# Tuning a minibinder against Cystatin-13

Cystatin-13 is a protein of placental mammals and a member of the cystatin family. The site considered here includes helical residues, strand residues and several loops, with both aromatic and charged side chains on offer.

Target sequence: MARFLQTLLFLVIMVEFVSRRVEAWGSPQIVRPFEDIPKSYVYVQHALWYAMKEYNKASNDLYNFRVVDILKSQEQITDSLEYYLEVNIARTMCKKIAGDNENCLFQQDPKMKKMVFCIFIVSSKPWKFELKMLKKQCKDI

Starting binder, 71 residues: DEEIKEYLLKRIVLLFVGRRAYKKAAKKKGISEEAAQQFIDMFDEKINSLTEELKKQPGAEEYLETAKQYQ

Predicted complex (target, then binder):
């Protein structure tokens, strides 16, 4: 009796588990909107670091850009952790060919100063050490 | 109603699986325990928040039992 009930319970649990996996993966009809998250949050800083690395890599400018202000930081959970970031970035005194330097001073000469407003959307899967740029939209200011 | 519980369960499961995989990968990459703990704590915060929301839903017990299998 106990072995039959244990076997039956195991089979019921396995069938229910498979059914729920199919339902959970097959019908995600609700997507929560982006919600405000503190800019000091570790994942926000990490996503922004990645976005700036990609910005500078794709840029034709001679100099690296760095973040001046984080104007908005939001999070959404889908099949990944998604971050919506609005930032002001500015040209630094460090040339891109000299390599990365996180401590670069901003340009001081008015002729060299440049500020850009950007919207980034970054997808993060920390368990894969994977970051992707979903959106990059920038304009000079 | 039922869509909300399925949504919450899928996110909780994603975060449990992600947390476990992150712990393994961080150890392999030689990431310091202190640095890895910051990400682990954030997984736990999100899991706890979603689990508390799921507990408020009618008929959540079987969904909570399913989520525990991934813990």
């Amino acid at each position: 009796m106990a072995r039959f009930l244990q076997t039956l319970l195991f089979l019921v649990i396995m069938v229910e588990f498979v059914s729920r996996r199919v339902e959970a993966w097959g019908s995600p009809q609700i997507v929560r909107p982006f919600e405000d998250i503190p800019k000091s949050y570790v994942y926000v800083q990490h996503a922004l670091w990645y976005a700036m690395k990609e910005y500078n890599k794709a840029s034709n400018d001679l100099y690296n850009f760095r973040v001046v202000d984080i104007l908005k930081s939001q999070e959404q959970i889908t099949d990944s952790l998604e971050y919506y970031l609005e930032v002001n970035i500015a040209r630094t005194m460090c040339k891109k060919i000299a390599g990365d330097n996180e401590n670069c001073l901003f340009q001081q000469d008015p002729k060299m100063k440049k500020m850009v407003f950007c919207i980034f959307i970054v997808s993060s899967k920390p368990w894969k050490f994977e970051l992707k740029m979903l959106k990059k939209q920038c304009k000079d200011i | 109603d039922e869509e909300i519980k399925e949504y919450l369960l899928k996110r909780i499961v994603l975060l449990f699986v992600g947390r476990r995989a992150y712990k393994k990968a961080a150890k392999k990459k030689g990431i310091s325990e202190e640095a890895a703990q910051q990400f682990i704590d954030m997984f736990d915060e999100k899991i706890n928040s979603l689990t508390e929301e799921l507990k408020k839903q009618p008929g959540a017990e079987e969904y909570l039992e399913t989520a525990k299998q991934y813990q």

The binder meets the site mainly through its first two helices. Each step makes one or more replacements in the template, the best design so far, and compares the result with it. All structures and outcomes are computed rather than measured, so they may be mistaken.

## Step 1: F39V

Problem: Binder F39, in helix 2, rests against target V42, Y43 and H46. What does F39V do?

Solution: The variant ranks lower, and no reliable pose emerges. Valine may be too short to span this patch in the starting design. F39 stays.

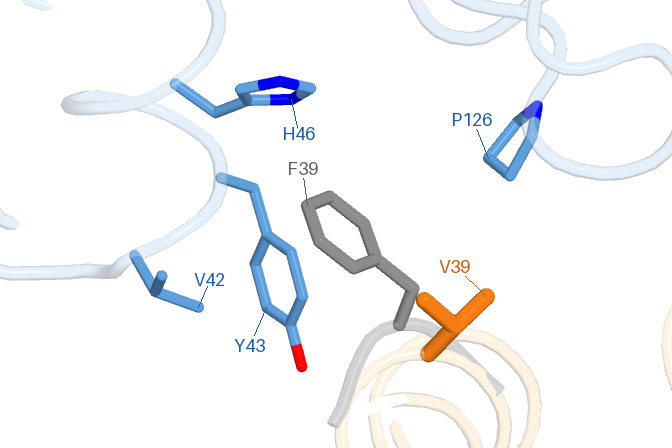
F39V near target V42, Y43, H46 and P126, with the old side chain gray, the new one orange and target residues blue. In every panel, a dashed line is a polar contact in that particular model; the text goes by what most predictions agree on, which may be fewer bonds.

## Step 2: I4E and E6Q

Problem: In helix 1, I4 grazes target I30, while E6 has no consistent partner. How do I4E and E6Q fare together?

Solution: Predicted affinity rises, and both enter the template. E4 forms a salt bridge with target R32, and Q6 makes no lasting contact. The charge pair is a plausible cause, though neither replacement is tested alone.

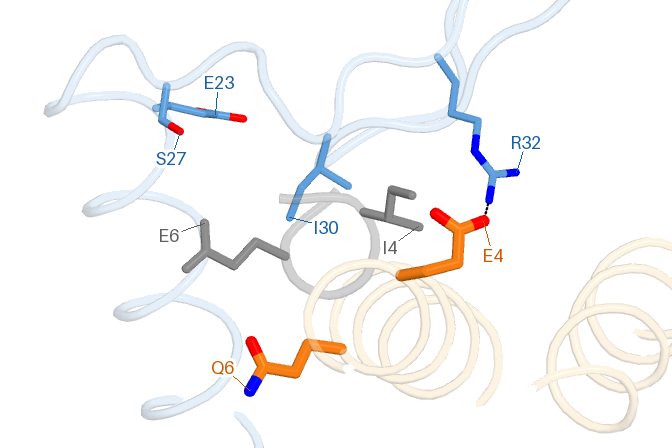
I4E and E6Q with target E23, S27, I30 and R32.

## Step 3: Y22F

Problem: Y22, in helix 1, lies against target P126, W127 and F129. Does Y22F, which removes only the hydroxyl, change anything?

Solution: It is predicted to impair binding and cannot be placed with confidence. Y22 shows no hydrogen bond to the target, so the contacts leave this unexplained. Y22 stays.

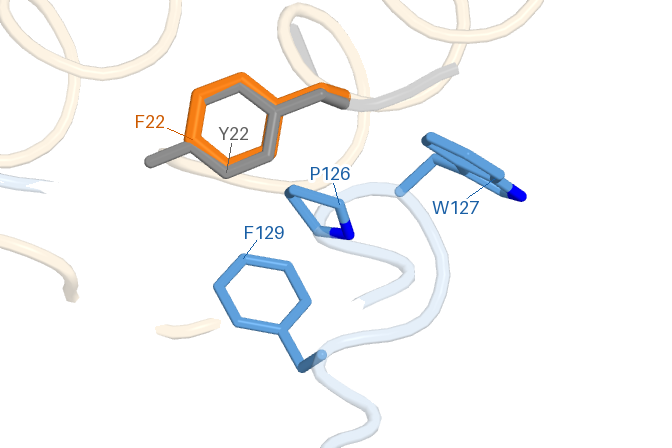
Y22F laid onto the earlier pose, beside target P126, W127 and F129.

## Step 4: A35Y

Problem: A35, in helix 2, makes no regular contact with the target. What follows from A35Y?

Solution: The design is expected to be a much stronger binder and becomes the template. Y35 packs against target V42, probably covering nonpolar surface that alanine cannot reach.

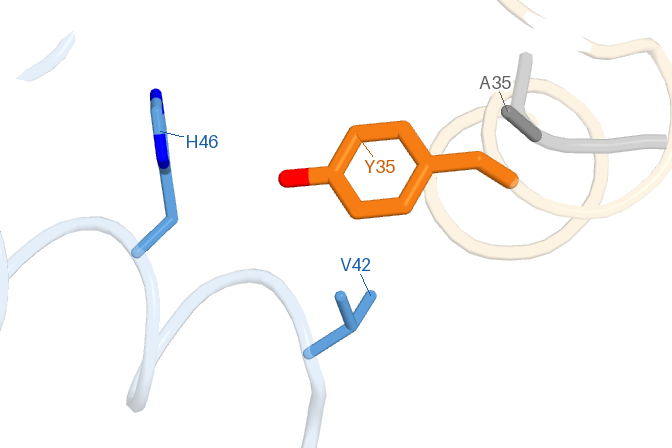
A35Y with target V42 and H46.

## Step 5: M42H

Problem: M42, in helix 2, contacts target Y43 and L81. How does the more polar M42H compare?

Solution: It ranks lower, so M42 stays. H42 keeps target Y43 and hydrogen-bonds to E75, but it gives up L81, as does binder K46. In this template, the lost packing may outweigh the new bond and the contacts gained elsewhere.

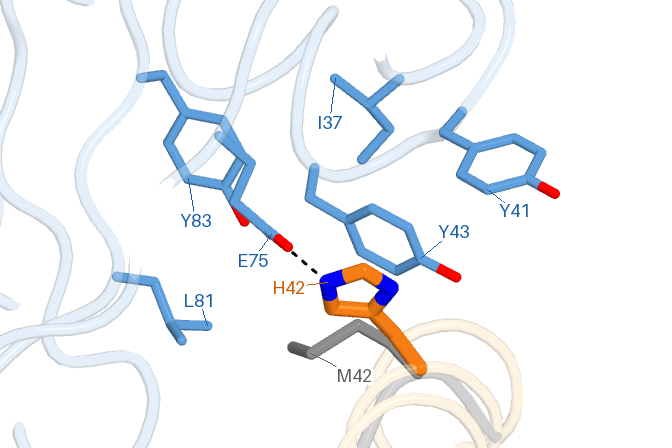
M42H with target I37, Y41, Y43, E75, L81 and Y83, the old binder laid onto the new pose.

## Step 6: F39V

Problem: In the present template, F39 touches target V42, Y43, H46 and P126. What does F39V do with Y35 in place?

Solution: Predicted affinity falls sharply, and F39 is kept. V39 only brushes target P126, and binder K46 loses target L81. With these neighbours, removing the ring seems to leave a gap.

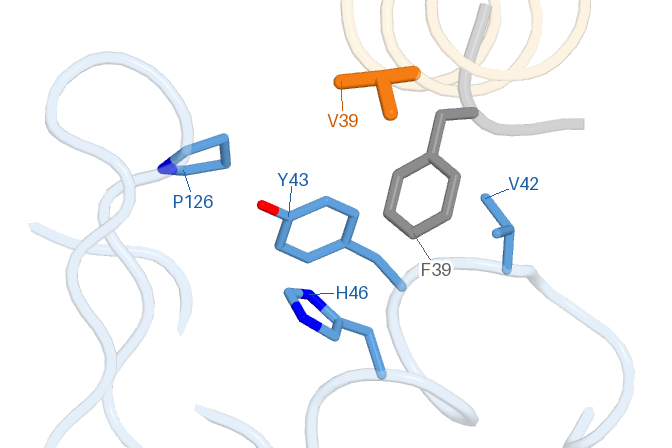
F39V with target V42, Y43, H46 and P126.

## Step 7: K46I

Problem: K46, in helix 2, packs against target E75, I77 and L81 and forms a salt bridge with E75. What is the effect of K46I?

Solution: The variant ranks far lower and is set aside. I46 retains only target I77. Lysine probably fits because its long chain covers nonpolar surface while its charged tip meets the glutamate.

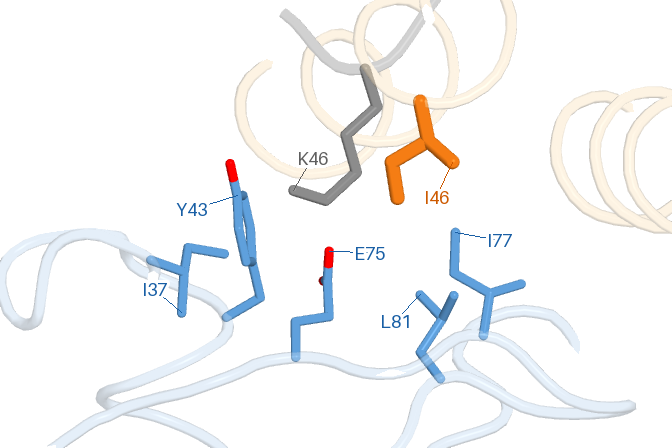
K46I with target I37, Y43, E75, I77 and L81.

## Step 8: Y22I

Problem: Y22 still spans target P126, W127 and F129. What happens with the branched, aliphatic Y22I?

Solution: This design is expected to be a much weaker binder, so Y22 remains. Of the three partners, I22 keeps only F129. The pose shifts, and binder M42 and K46 both leave target L81. Y22 may help set the angle at which the whole binder sits.

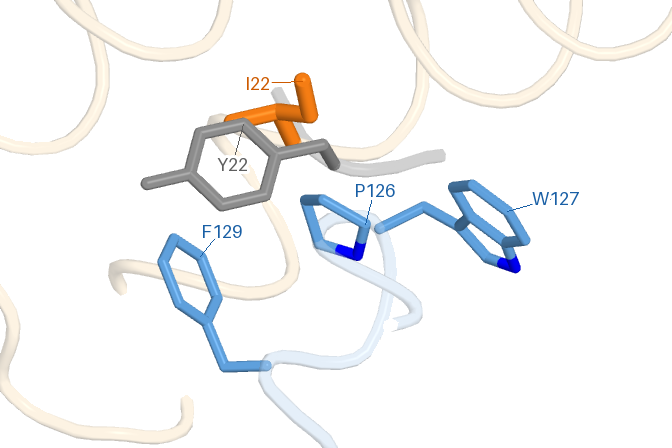
Y22I with target P126, W127 and F129, the old binder laid onto the new pose.

## Step 9: A21E

Problem: A21, in helix 1, has only a glancing contact with target W127. Where does A21E lead?

Solution: It is predicted to improve binding and joins the template. E21 still only skims W127, while binder E4 gains packing against target I30. These small changes offer no clear explanation.

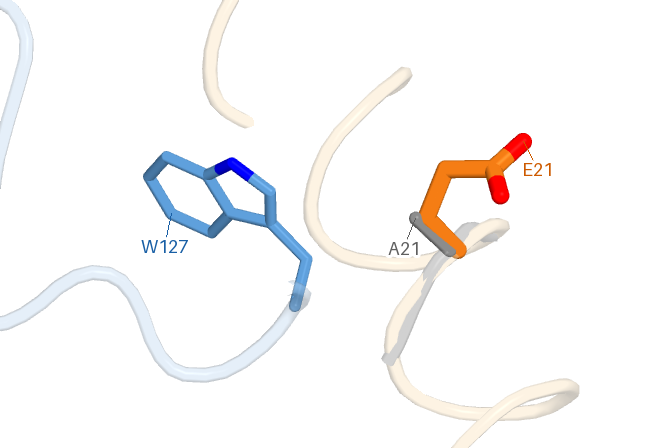
A21E beside target W127, the old binder laid onto the new pose.

## Step 10: Y22Q, F39Y and L50I

Problem: Y22 covers target P126, W127 and F129, and F39 covers V42, Y43, H46 and P126. L50, in helix 2, lightly touches target R32 and I77. How do Y22Q, F39Y and L50I combine?

Solution: The combination ranks far lower, with no trustworthy pose, and is dropped. Earlier results make the loss of Y22 a suspect, but the three effects cannot be separated.

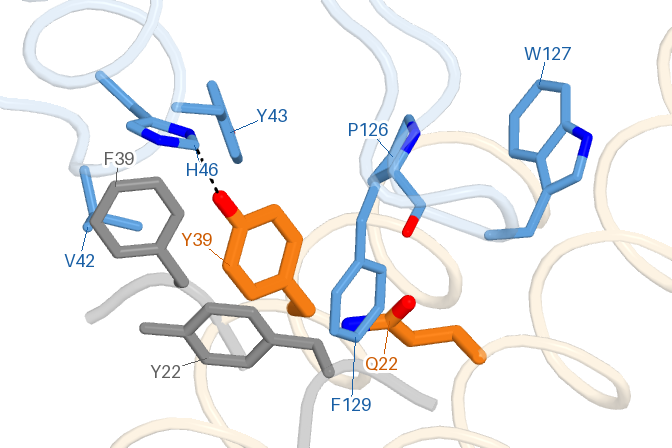
F39Y and Y22Q with target V42, Y43, H46, P126, W127 and F129.

## Step 11: F16L, F39V and M42H

Problem: F16, in helix 1, has no stable target contact. F39 holds its four partners, and M42 meets target Y43 and L81. What comes of F16L, F39V and M42H together?

Solution: Predicted affinity rises, and all three are carried forward. L16 remains away from the target, V39 packs against target Y43, and H42 contacts target Y41 and hydrogen-bonds to E75. Binder F43 picks up target L81 as K46 releases it, and K46 adds a salt bridge to target E35. Binder E21 now packs against target W127.

F39V and M42H each ranked lower alone. They sit about one helical turn apart, so they may repack well as a pair, though F16L or the earlier A21E could also contribute.

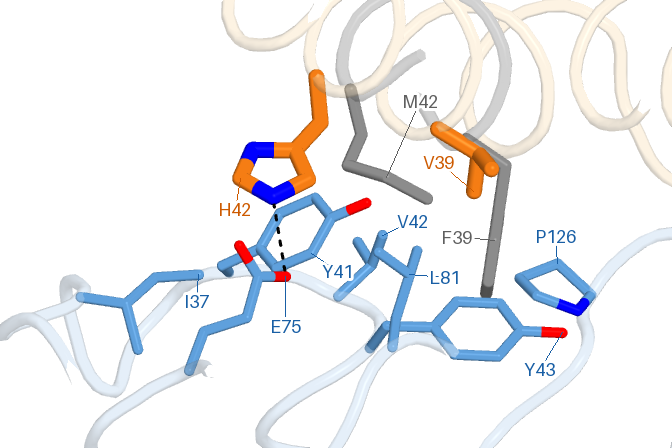
F39V and M42H with target I37, Y41, V42, Y43, E75, L81 and P126.

## Step 12: F43M

Problem: Binder F43, in helix 2, now bridges target L81, P126 and W127. How does the flexible F43M compare?

Solution: It is predicted to impair binding, so F43 stays. M43 keeps P126 and W127 but misses L81, and binder E21 loses its packing on W127. A broad, rigid ring probably fills this space better.

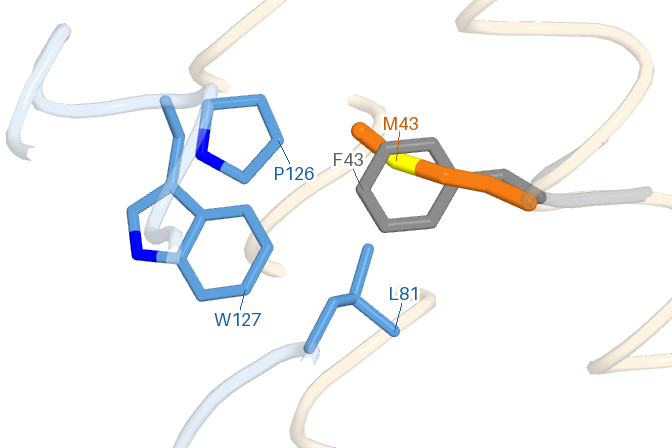
F43M with target L81, P126 and W127.

## Step 13: Y22I

Problem: Helix 2 has changed, while Y22 keeps target P126, W127 and F129. What does Y22I do in this setting?

Solution: Predicted affinity falls steeply, and the model finds no dependable pose. The preference for tyrosine appears to persist across templates, and Y22 is retained.

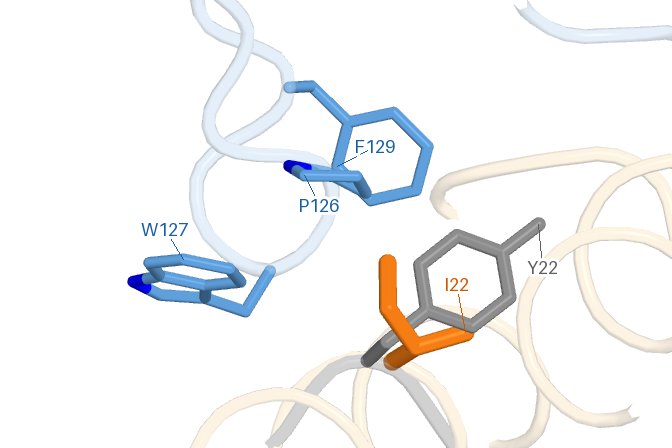
Y22I laid onto the earlier pose, beside target P126, W127 and F129.

## Step 14: A25E and Q38A

Problem: A25, in helix 1, touches target F129, and Q38, in helix 2, touches target V42. What is the result of A25E with Q38A?

Solution: The pair ranks lower and is not kept. Both positions hold their partners, but binder F43 loses target L81. A charge beside F129 or a shorter side chain beside V42 might be responsible.

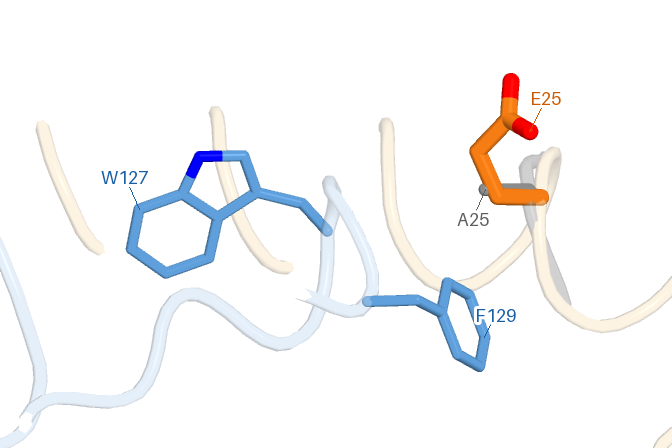
A25E with target W127 and F129.

## Step 15: L8Y

Problem: L8, in helix 1, just reaches target R32. What does L8Y change?

Solution: Predicted affinity is about the same, so L8 stays. Y8 hydrogen-bonds to R32, but binder E53 loses its salt bridge to that arginine, and binder R11 loses its packing and backbone hydrogen bond with target T78. Gains and losses seem to cancel.

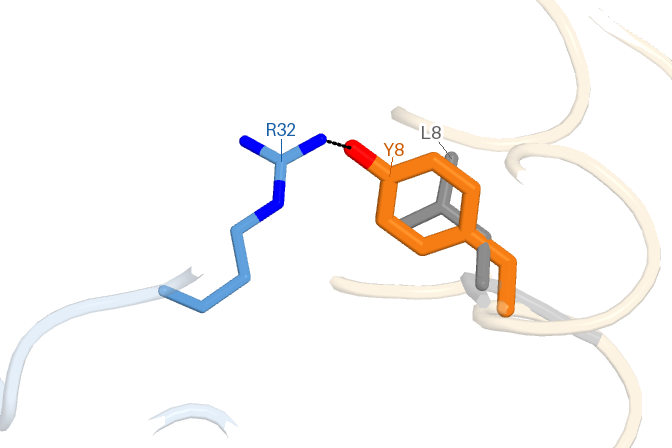
L8Y with target R32.

## Step 16: Y35V and Q38F

Problem: Y35 and Q38 both lie against target V42. What happens when Y35V and Q38F move the aromatic ring along the helix?

Solution: The variant is expected to be a far weaker binder, and the template stands. V35 has no persistent contact, and F38 only grazes target V42 and Y43. Binder V39, H42 and F43 lose target Y43, Y41 and L81, respectively. Losing Y35 is a likely cause given step 4, but Q38F may share the blame.

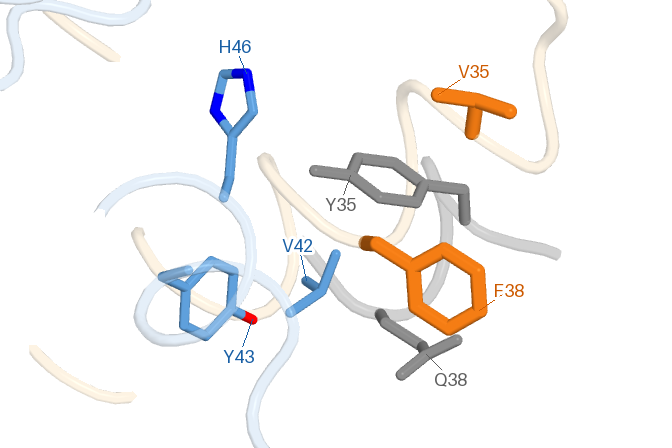
Q38F and Y35V with target V42, Y43 and H46.

## The resulting design

The best design comes from step 11 and carries I4E, E6Q, F16L, A21E, A35Y, F39V and M42H. It ranks far higher than the start, and its interface is predicted with confidence.

Final sequence: DEEEKQYLLKRIVLLLVGRREYKKAAKKKGISEEYAQQVIDHFDEKINSLTEELKKQPGAEEYLETAKQYQ

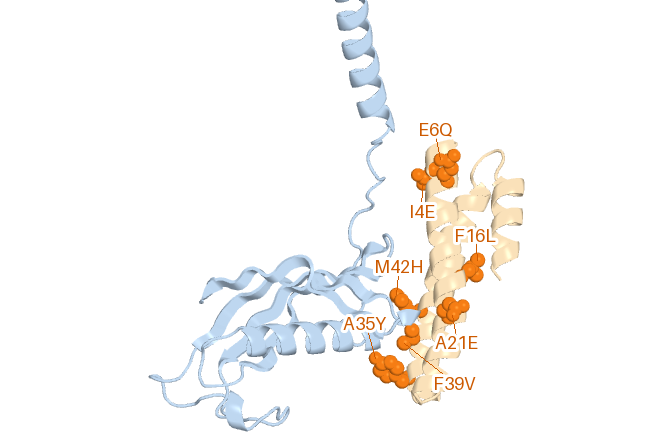
The final complex, with the target pale blue, the binder pale orange and the side chains that differ from the start as orange spheres.

## What this target wants from a binder

The predictions favor aromatic side chains at three binder positions: Y22 against target P126, W127 and F129, F43 between L81, P126 and W127, and Y35 on V42. Binder L14 and E21 add packing on target W127, while A25, K29 and I31 surround F129.

They also favor complementary charges. Binder K46 pairs with target E35 and E75, and binder E4 and E53 pair with target R32. Nearby, binder Y7 packs against target I30 and R32, and R11 hydrogen-bonds to the backbone of target I77 and T78.

Binder positions 39 and 42 are best judged together, since valine and histidine are favored only in the combination that also includes L16. The predictions argue against replacing Y22, even with phenylalanine, against trading the ring at 43 for methionine or the lysine at 46 for isoleucine, and against moving the ring from 35 to 38.